# Binder design against the EndoU domain-containing protein of Callosobruchus maculatus

Target sequence: MTTACMHSQSPTHPRAVESPTILRSKVAGKIGKDPKEFKDLMRLIWFNMYSRGSGRIGSSGFEHVFLAELKNNQVSGLHNWLYFSEEEKKNNANYLGYMKKVDLGNKGSVLKYHFVFHNVDKPVGSMFIGTSPELEMALYTTCFVLRADKICPLKMNGNRFIIRTYTYRYRGKNMIGSAFPEI

Starting binder sequence: MKKQYDLSDPEDREEYIDDLIESGALTDEELDELMQEVSLEVLEFLMDSLNEEEREIAREVMEKLRKGEMEALSAIAVVVIARFRRFFRGDDDQ

Backbone model:
């Protein structure tokens, strides 16, 4: 009699070899192989204008993520601390405290917080704090290319958080609809 | 998670990995190892598309990543920043 029952386990977790080959295919299809393709991709996913309803062009990934959008007495976007700080100086935004903070070391932090923007209450928002705009865009771009509409797990300064990116499809093109950290 | 995967099929392997990440089934250590492998594979794939300056940056971050001195997707982000800065400078090797 053999020891077959001792060795008849199904795989339950990925091992190193098989996952990366599949992700390589995704990267090749999305990032582009030369500087022009990369430039065209950045213009497409961040800066192409689109409509979020009614057919009127008025949004972009950059506007939503790094600035803010107001619609139907609700605030969306507003995930960049530099823009938020400028709006606070103008008395257009008011920070009302945080619920959670994750320390990213010398790179900054991630904050889960409550605010008011142009008199519209946002009970829970999230934002990188103290991070450079280049780092924020690079992290969001990486997560969108590799894991759009899925959890993008990150670890910085030994601390875990995720980034969520969402696709907005407009006229046959996939662009960033939203991007933000989550803790 | 799906109940069945054919792990010899690349599309099922990708779906299985995605489902593991989304479900939270991986331990922290398993997730770190997976993300390190993913990041190294992506960086190696990108290497041919980078200019000399960017390739030096990529080699440095890959070395740090292999040594555990740099965090996985952060290493990719560093290379993306370098490409992004060239994009905004308008400096393409025409």
């Amino acid at each position: 009699m053999t020891t077959a029952c001792m060795h008849s386990q199904s795989p339950t977790h990925p091992r190193a070899v098989e996952s990366p080959t599949i992700l390589r295919s995704k990267v090749a299809g999305k990032i582009g192989k030369d500087p022009k393709e990369f430039k065209d991709l950045m213009r497409l996913i961040w800066f192409n204008m689109y409509s979020r309803g009614s057919g009127r062009i008025g949004s972009s990934g950059f506007e939503h993520v790094f600035l803010a959008e107001l619609k139907n007495n609700q605030v969306s976007g507003l995930h960049n601390w530099l823009y938020f700080s400028e709006e606070e100086k103008k008395n257009n935004a008011n920070y009302l405290g945080y619920m959670k903070k994750v320390d990213l070391g010398n790179k900054g932090s991630v904050l889960k917080y409550h605010f008011v923007f142009h008199n519209v209450d946002k009970p829970v928002g999230s934002m990188f704090i103290g991070t450079s705009p280049e780092l924020e865009m690079a992290l969001y771009t990486t997560c969108f290319v590799l894991r759009a509409d899925k959890i993008c797990p990150l670890k910085m300064n030994g601390n875990r958080f995720i980034i969520r990116t969402y696709t907005y499809r407009y006229r046959g093109k996939n662009m960033i609809g939203s991007a933000f950290p989550e803790i | 998670m799906k109940k069945q995967y054919d792990l010899s099929d690349p599309e099922d392997r990708e779906e299985y990995i995605d489902d593991l990440i989304e479900s939270g089934a991986l331990t922290d250590e398993e997730l770190d190892e997976l993300m390190q492998e993913v990041s190294l594979e992506v960086l190696e794939f990108l290497m041919d598309s980078l200019n000399e300056e960017e390739r030096e940056i990529a080699r440095e971050v890959m070395e740090k990543l292999r040594k555990g001195e740099m965090e996985a997707l952060s290493a990719i982000a560093v290379v993306v920043i370098a490409r992004f800065r060239r994009f905004f400078r308008g400096d393409d090797d025409q």

Every structure here, and every shift in binding, was computed by a structure prediction model scoring each variant's interface; nothing was measured.

## Round 1: M35K

Met35 sits on the binder's second helix, where in the starting design its side chain rested against the target's Pro153. The change put a lysine there.

Predicted binding was much weaker, and the starting design stayed the current lead. The model found no reliable placement for the variant, so there were no new contacts to read. The likely reason is polarity: a charged lysine is a poor replacement for a greasy methionine beside a proline.

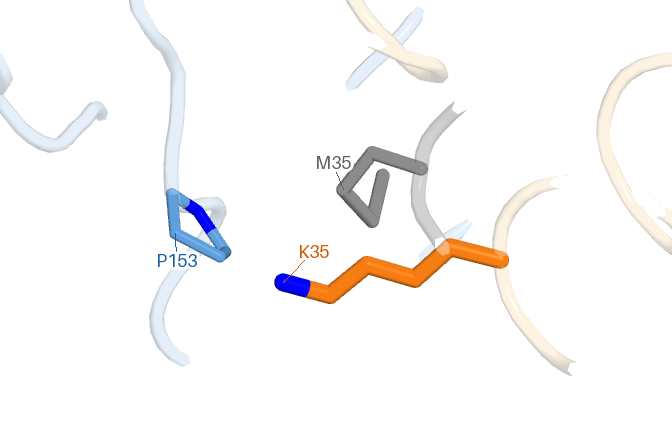
M35K beside the target's Pro153, with the old side chain in gray, the new one in orange and the target's residue in blue. Only one of the repeated predictions is pictured each time, with dashes for its possible hydrogen bonds; a bond that most other predictions lack is treated as absent in the text.

## Round 2: Y16K and L26M

Two changes came together. Tyr16, on the first helix, lay against the target's His13 and Pro14, and became lysine. Leu26, in the loop after that helix, made only slight contact with His13, and became methionine.

The pair was expected to be a weaker binder, so neither change was kept. Again the variant had no dependable pose. Losing the aromatic ring at position 16 may have mattered, since lysine cannot replace its broad contact surface, but the round does not separate the two changes.

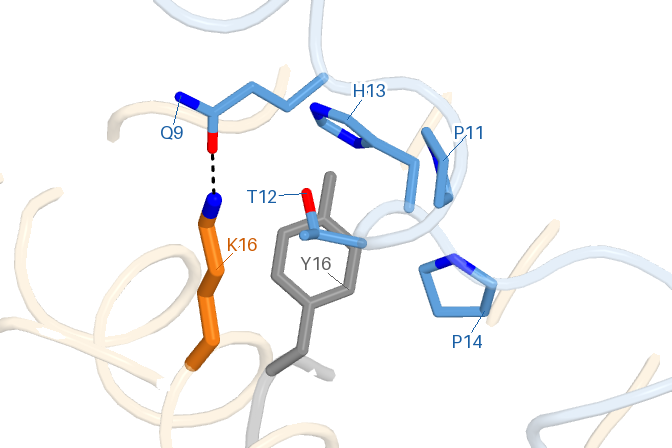
Y16K near the target's Gln9, Pro11, Thr12, His13 and Pro14.

## Round 3: F45P

Phe45, on the second helix, reached a group of target residues: Arg24, Val27, Ala28 and Lys33. This change replaced it with proline.

The modelled interface deteriorated, and the current lead did not change. The model could not place this variant with confidence either. Proline tends to break helices, and here it also removed a large aromatic side chain, so both effects probably counted against it.

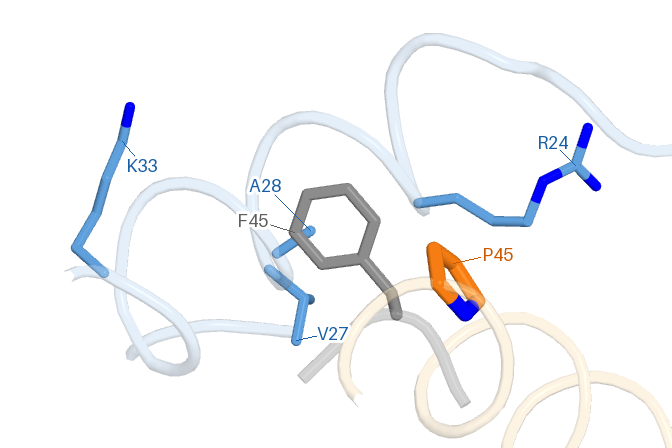
F45P near the target's Arg24, Val27, Ala28 and Lys33.

## Round 4: F84M

Phe84 sits on the fourth helix, where it lay against the target's Met42 and Met137. The change swapped the aromatic ring for methionine.

Predicted affinity increased by a large margin, and F84M was carried forward as part of the new current lead. Met84 kept Met42 and Met137 and added Phe38, Glu134 and Ala138. Nearby, the side chain of Arg83 gained a hydrogen bond to the backbone of the target's Gly32, and Arg85 formed a salt bridge with Glu134. Methionine is slimmer and more flexible than phenylalanine, which probably helped it fit among these mostly hydrophobic neighbors.

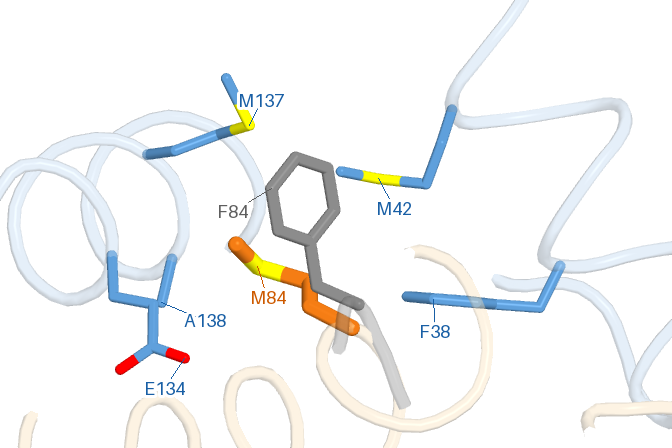
F84M near the target's Phe38, Met42, Glu134, Met137 and Ala138.

## Round 5: M84V and F87K

Both changes fell on the fourth helix. Met84, with the contacts it had just gained, became valine. Phe87, which lay against the target's Lys39 and Met42, became lysine.

Together they were computed to be unfavorable, and the current lead kept Met84 and Phe87. The binder also settled in a different pose, with Val84 against the target's Phe62 and Leu67 and Lys87 in a salt bridge with Glu63. Lysine at 87 would have brought a positive charge close to Lys39 in the old pose, which may have helped push the binder away from it. Which change did more is unknown.

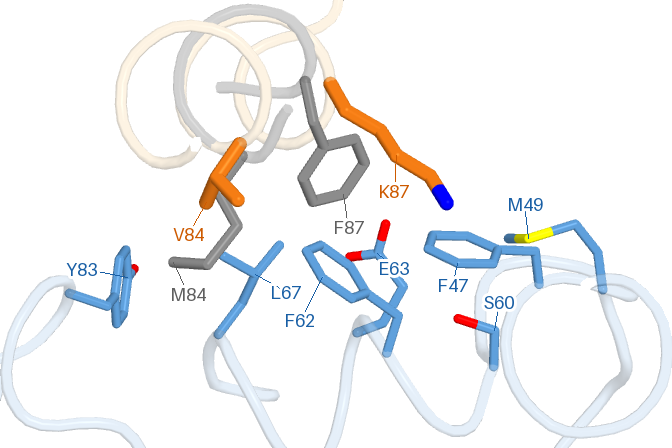
M84V and F87K, with the old binder laid onto the new pose, near the target's Phe47, Met49, Ser60, Phe62, Glu63, Leu67 and Tyr83.

## Round 6: L31F and R85K

Leu31, on the second helix, sat against the target's Pro153 and became phenylalanine. Arg85, on the fourth, held its salt bridge with Glu134 and became lysine.

The pair was expected to be a much weaker binder, and the current lead stood. No trustworthy pose emerged. Lysine keeps arginine's positive charge, so a lost charge cannot be the explanation. The extra bulk of phenylalanine at position 31 is a possible cause, but the changes were not tested apart.

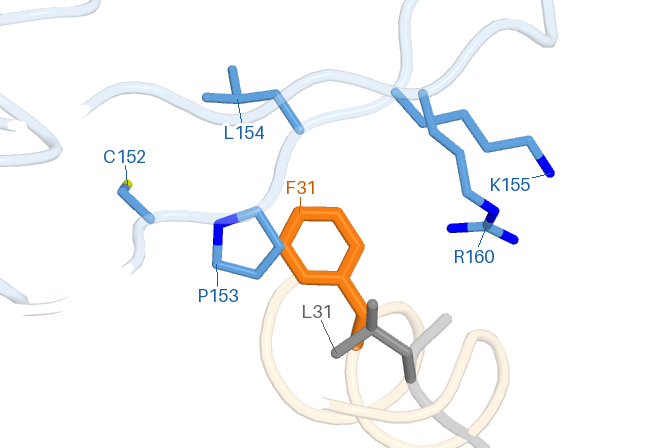
L31F, laid onto the earlier design's pose, near the target's Cys152, Pro153, Leu154, Lys155 and Arg160.

## Round 7: Q36N

Gln36 lies on the second helix and had no steady contact with the target. The change shortened it to asparagine.

Predicted binding was essentially unchanged, so the current lead kept Gln36. Asn36 found no steady contact either. That fits a small change between two similar polar side chains at a place the target hardly feels.

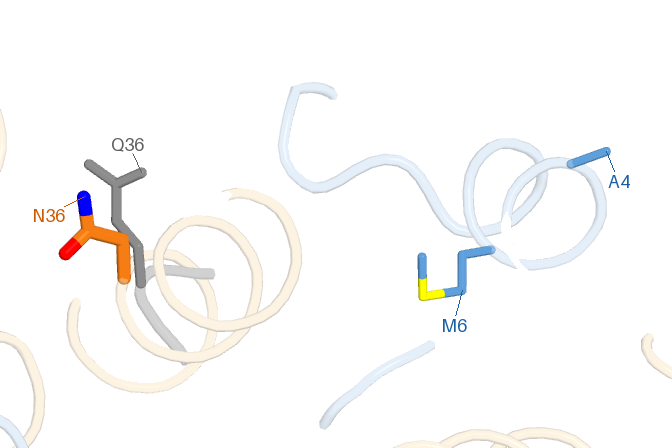
Q36N, with the target's Ala4 and Met6.

## Round 8: F88I

Phe88, near the end of the fourth helix, lay against the target's Met137 in the current lead. Here it became isoleucine.

The modelled interface came out about level, and the change was not adopted. Ile88 lost the contact with Met137, and the backbone hydrogen bond from Asp28 to the target's Arg160 also disappeared. Isoleucine is smaller than phenylalanine, which probably explains the first loss. The contacts do not show why these losses cost so little.

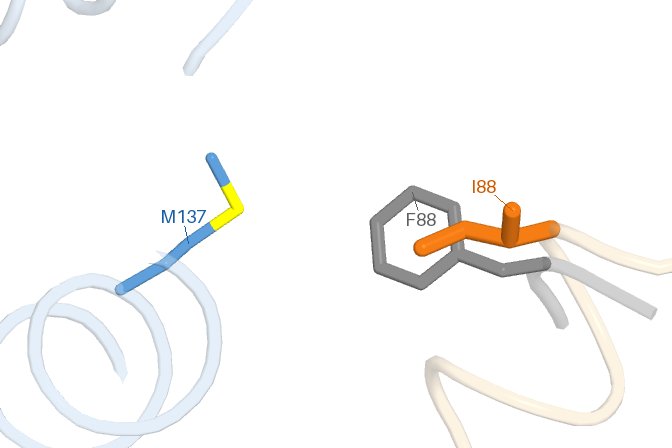
F88I beside the target's Met137.

## Round 9: E30M

Glu30, on the second helix, had only a light touch on the target's Thr12 and His13. The change replaced its charge with a hydrophobic methionine.

Predicted affinity decreased, and Glu30 stayed in the current lead. Met30 did gain contacts, with the target's Ser19, Pro20 and Leu23, but in a different pose of the whole binder. A hydrophobic side chain may have favored that other arrangement, although the contacts alone do not explain why it scored lower.

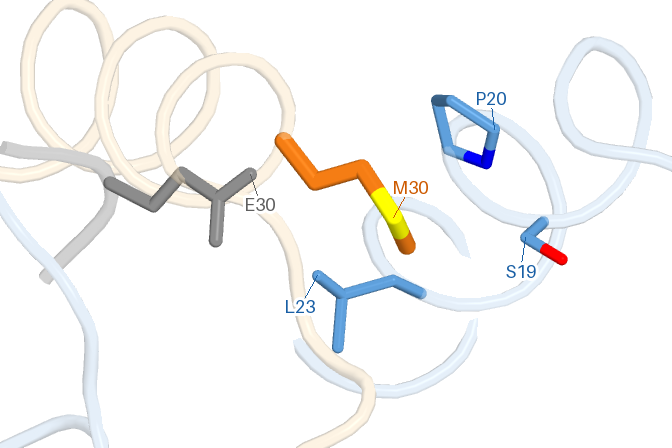
E30M, with the old binder laid onto the new pose, near the target's Ser19, Pro20 and Leu23.

## Round 10: I76F and D92N

Ile76, on the fourth helix, rested against the target's Thr142 and became phenylalanine. Asp92, in the tail beyond that helix, made slight contact with Lys39 and became asparagine, which has no charge.

The combination was computed to be strongly unfavorable, so the current lead kept both original residues. The model gave no pose worth reading. Phenylalanine may have been too large for the space beside Thr142, but the result belongs to the pair.

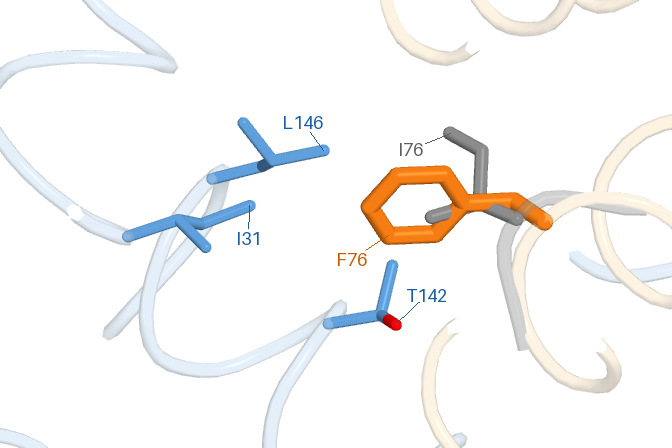
I76F near the target's Ile31, Thr142 and Leu146.

## Round 11: R13K

Arg13, on the first helix, lay against the target's Ser19 and Ile22. The change kept the positive charge but used lysine.

It was expected to bind about as well as the current lead, which stayed as it was. Lys13 kept only a faint contact with Ser19, and Tyr16 lost its contact with the target's Ala16. The retained charge may be part of why so little changed.

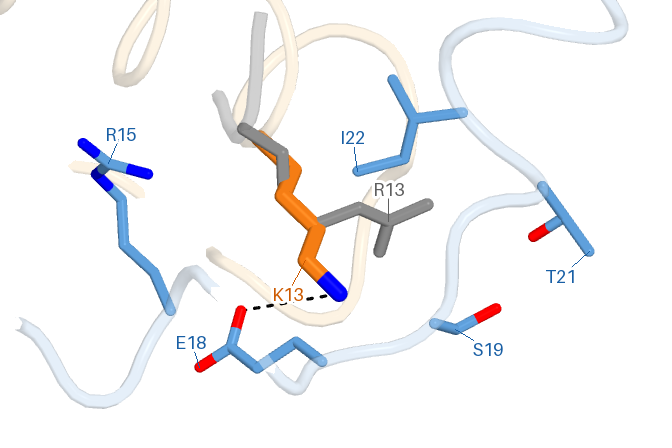
R13K near the target's Arg15, Glu18, Ser19, Thr21 and Ile22.

## Round 12: E22L

Glu22, on the first helix, was one of the busiest residues at the interface. It formed a salt bridge with the target's Arg147, lay against Lys150 and Ile151, and its side chain hydrogen-bonded to the backbone of Ile151. The change made it leucine.

Predicted binding was far weaker, and the current lead kept Glu22. No dependable pose was found. Leucine can form neither the salt bridge nor the hydrogen bond, which is the probable reason for so large a drop.

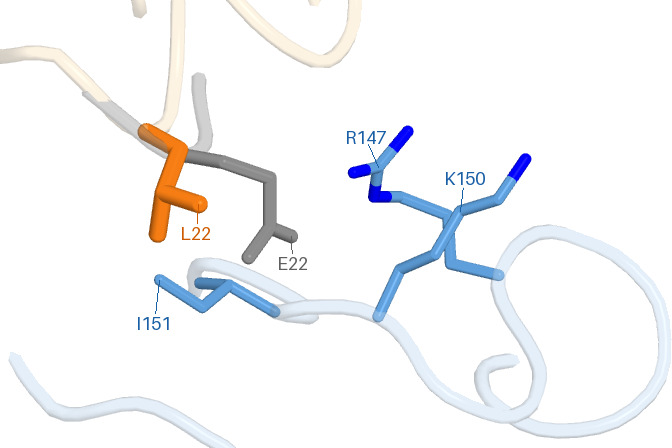
E22L, laid onto the earlier design's pose, near the target's Arg147, Lys150 and Ile151.

## Round 13: L34F

Leu34, on the second helix, touched the target's Val17. The change exchanged it for the larger phenylalanine.

The modelled interface neither improved nor deteriorated noticeably, and Leu34 remained. Phe34 still met Val17, while Tyr16 lost its contact with Ala16. Both side chains are hydrophobic, which probably explains why they served about equally well beside a valine.

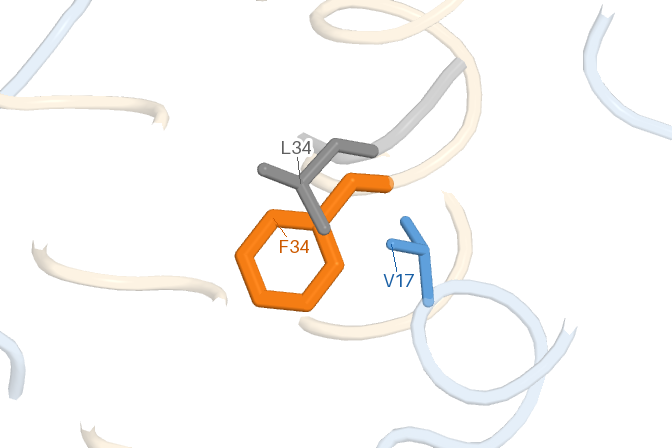
L34F beside the target's Val17.

## Round 14: E22K and F87W

Glu22, with its salt bridge to Arg147 and its hydrogen bond to the backbone of Ile151, became lysine. Phe87, against the target's Lys39 and Met42, became tryptophan.

The pair was expected to be a weaker binder, and the current lead was unchanged. Lys22 kept only a trace of contact with Ile151. Trp87 held Lys39 and Met42 and added Phe47, and the Arg83 side chain gained a hydrogen bond to the backbone of Pro35. Elsewhere, Asp18 lost its salt bridge with Lys150, Ile21 its contact with Arg147, and the Ser49 side chain its hydrogen bond to the backbone of Lys33. A positive lysine facing Arg147 and Lys150 would be repelled, which probably hurt, though the share due to tryptophan is unknown.

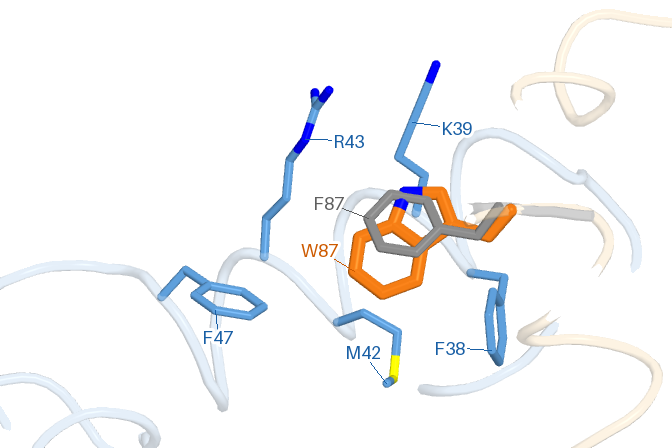
F87W near the target's Phe38, Lys39, Met42, Arg43 and Phe47.

## Round 15: E30R and E41T

Both residues lie on the second helix. Glu30, lightly touching Thr12 and His13, became arginine. Glu41, against the target's Pro20 and Leu23, became threonine.

Predicted affinity decreased sharply, and both glutamates stayed in the current lead. The variant had no reliable pose. Each change removed a negative charge, but the earlier contacts were modest and do not explain a fall of this size.

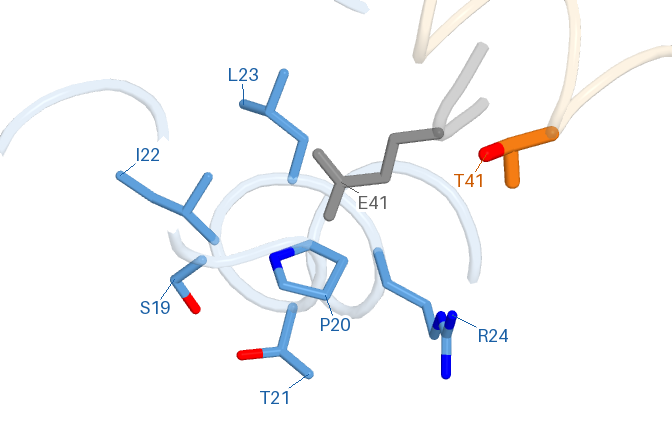
E41T, laid onto the earlier design's pose, near the target's Ser19, Pro20, Thr21, Ile22, Leu23 and Arg24.

## Round 16: R83M and F87A

Two more changes fell on the fourth helix. Arg83 lay against the target's Phe38, with its side chain hydrogen-bonded to the backbone of Gly32, and became methionine. Phe87, against Lys39 and Met42, became alanine.

The pair was computed to be favorable, and both changes joined F84M in the new current lead. Met83 kept Phe38. Ala87 still touched Lys39, and its backbone formed a hydrogen bond to that residue. Phe88 now reached Lys39 and Met42, and Asp91 made a salt bridge with Lys39. In exchange, Ser49 lost its hydrogen bond to the backbone of Lys33, and Met84 its contact with Glu134. The small alanine may have left room for Phe88 to come closer, but credit cannot be divided between the two changes.

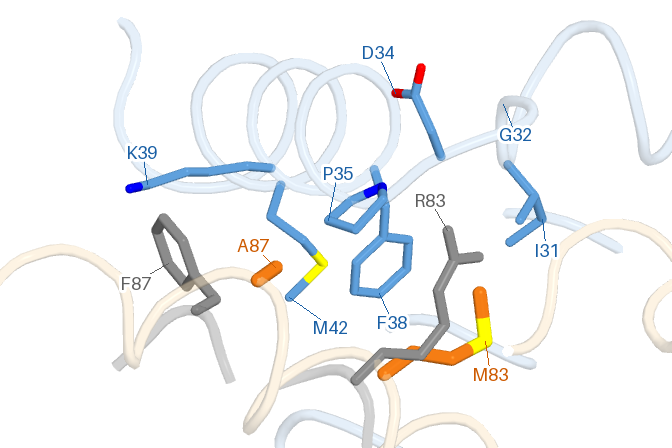
R83M and F87A near the target's Ile31, Gly32, Asp34, Pro35, Phe38, Lys39 and Met42.

## Round 17: E22Q and S74E

Glu22, still holding Arg147 and the backbone of Ile151, became glutamine, which has nearly the same shape but no charge. Ser74, on the fourth helix and only lightly in contact with Lys155 and Met156, became glutamate.

Predicted binding was about the same, so the current lead stayed in place. Gln22 replaced the salt bridge with a hydrogen bond to Arg147 and kept its other contacts. Glu74 formed a salt bridge with the target's Lys107 and lay against Met156. The new charge pair may have offset the lost one, but the two effects cannot be told apart.

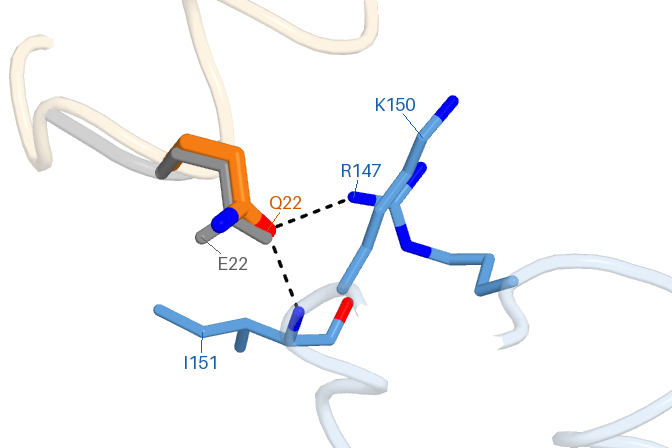
E22Q near the target's Arg147, Lys150 and Ile151.

## The final design

The best design overall was the lead from round 16: the starting binder with R83M, F84M and F87A. It was predicted to bind much more strongly than the start.

Final binder sequence: MKKQYDLSDPEDREEYIDDLIESGALTDEELDELMQEVSLEVLEFLMDSLNEEEREIAREVMEKLRKGEMEALSAIAVVVIAMMRRAFRGDDDQ

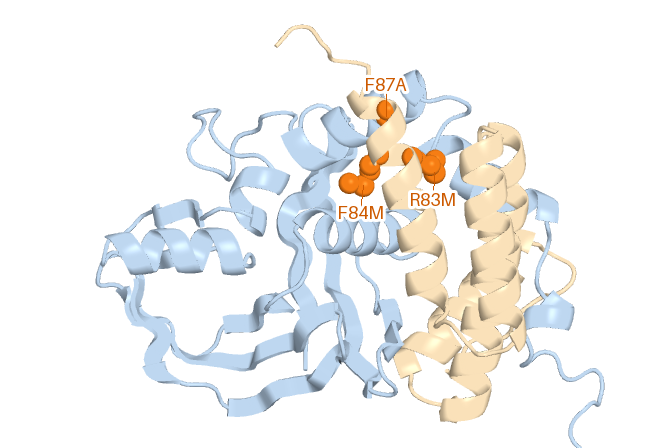
The whole final complex, with the target in pale blue, the binder in pale orange and the side chains that differ from the start as orange spheres.

## What this target wants from a binder

The predictions favor a fourth helix with slim, flexible hydrophobic side chains facing the target's Phe38, Met42, Met137 and Ala138. Methionine at 84 is the clearest case, since it was tested alone against phenylalanine. Methionine at 83 and alanine at 87 were favorable as a pair. Lysine and tryptophan at 87 both appeared in weaker variants, but always beside another change. Ile76, near Thr142, is best left alone, with the doubt that phenylalanine there was tried only alongside D92N.

On the first helix, position 22 needs a polar side chain that can bond to Arg147 and the backbone of Ile151. Glutamate did this, and glutamine held level in company with S74E. Leucine was strongly unfavorable by itself, and lysine appeared in a weaker pair. Asp18, which was never varied, also faces this positive patch, so its negative charge looks worth keeping.

The second helix calls for hydrophobic residues at 35, against Pro153, and at 45, near Arg24 and Ala28. A charge at 35 and a proline at 45 were both unfavorable. Leu31 also meets Pro153, and its one replacement, phenylalanine, failed in a pair. Glu30 is best kept, since neither methionine nor arginine (the latter paired with E41T) did as well, for reasons the contacts leave open.

Positions 13, 34, 36 and 88 tolerated the single changes tried, so they offer room to adjust other properties, at least for similar substitutions.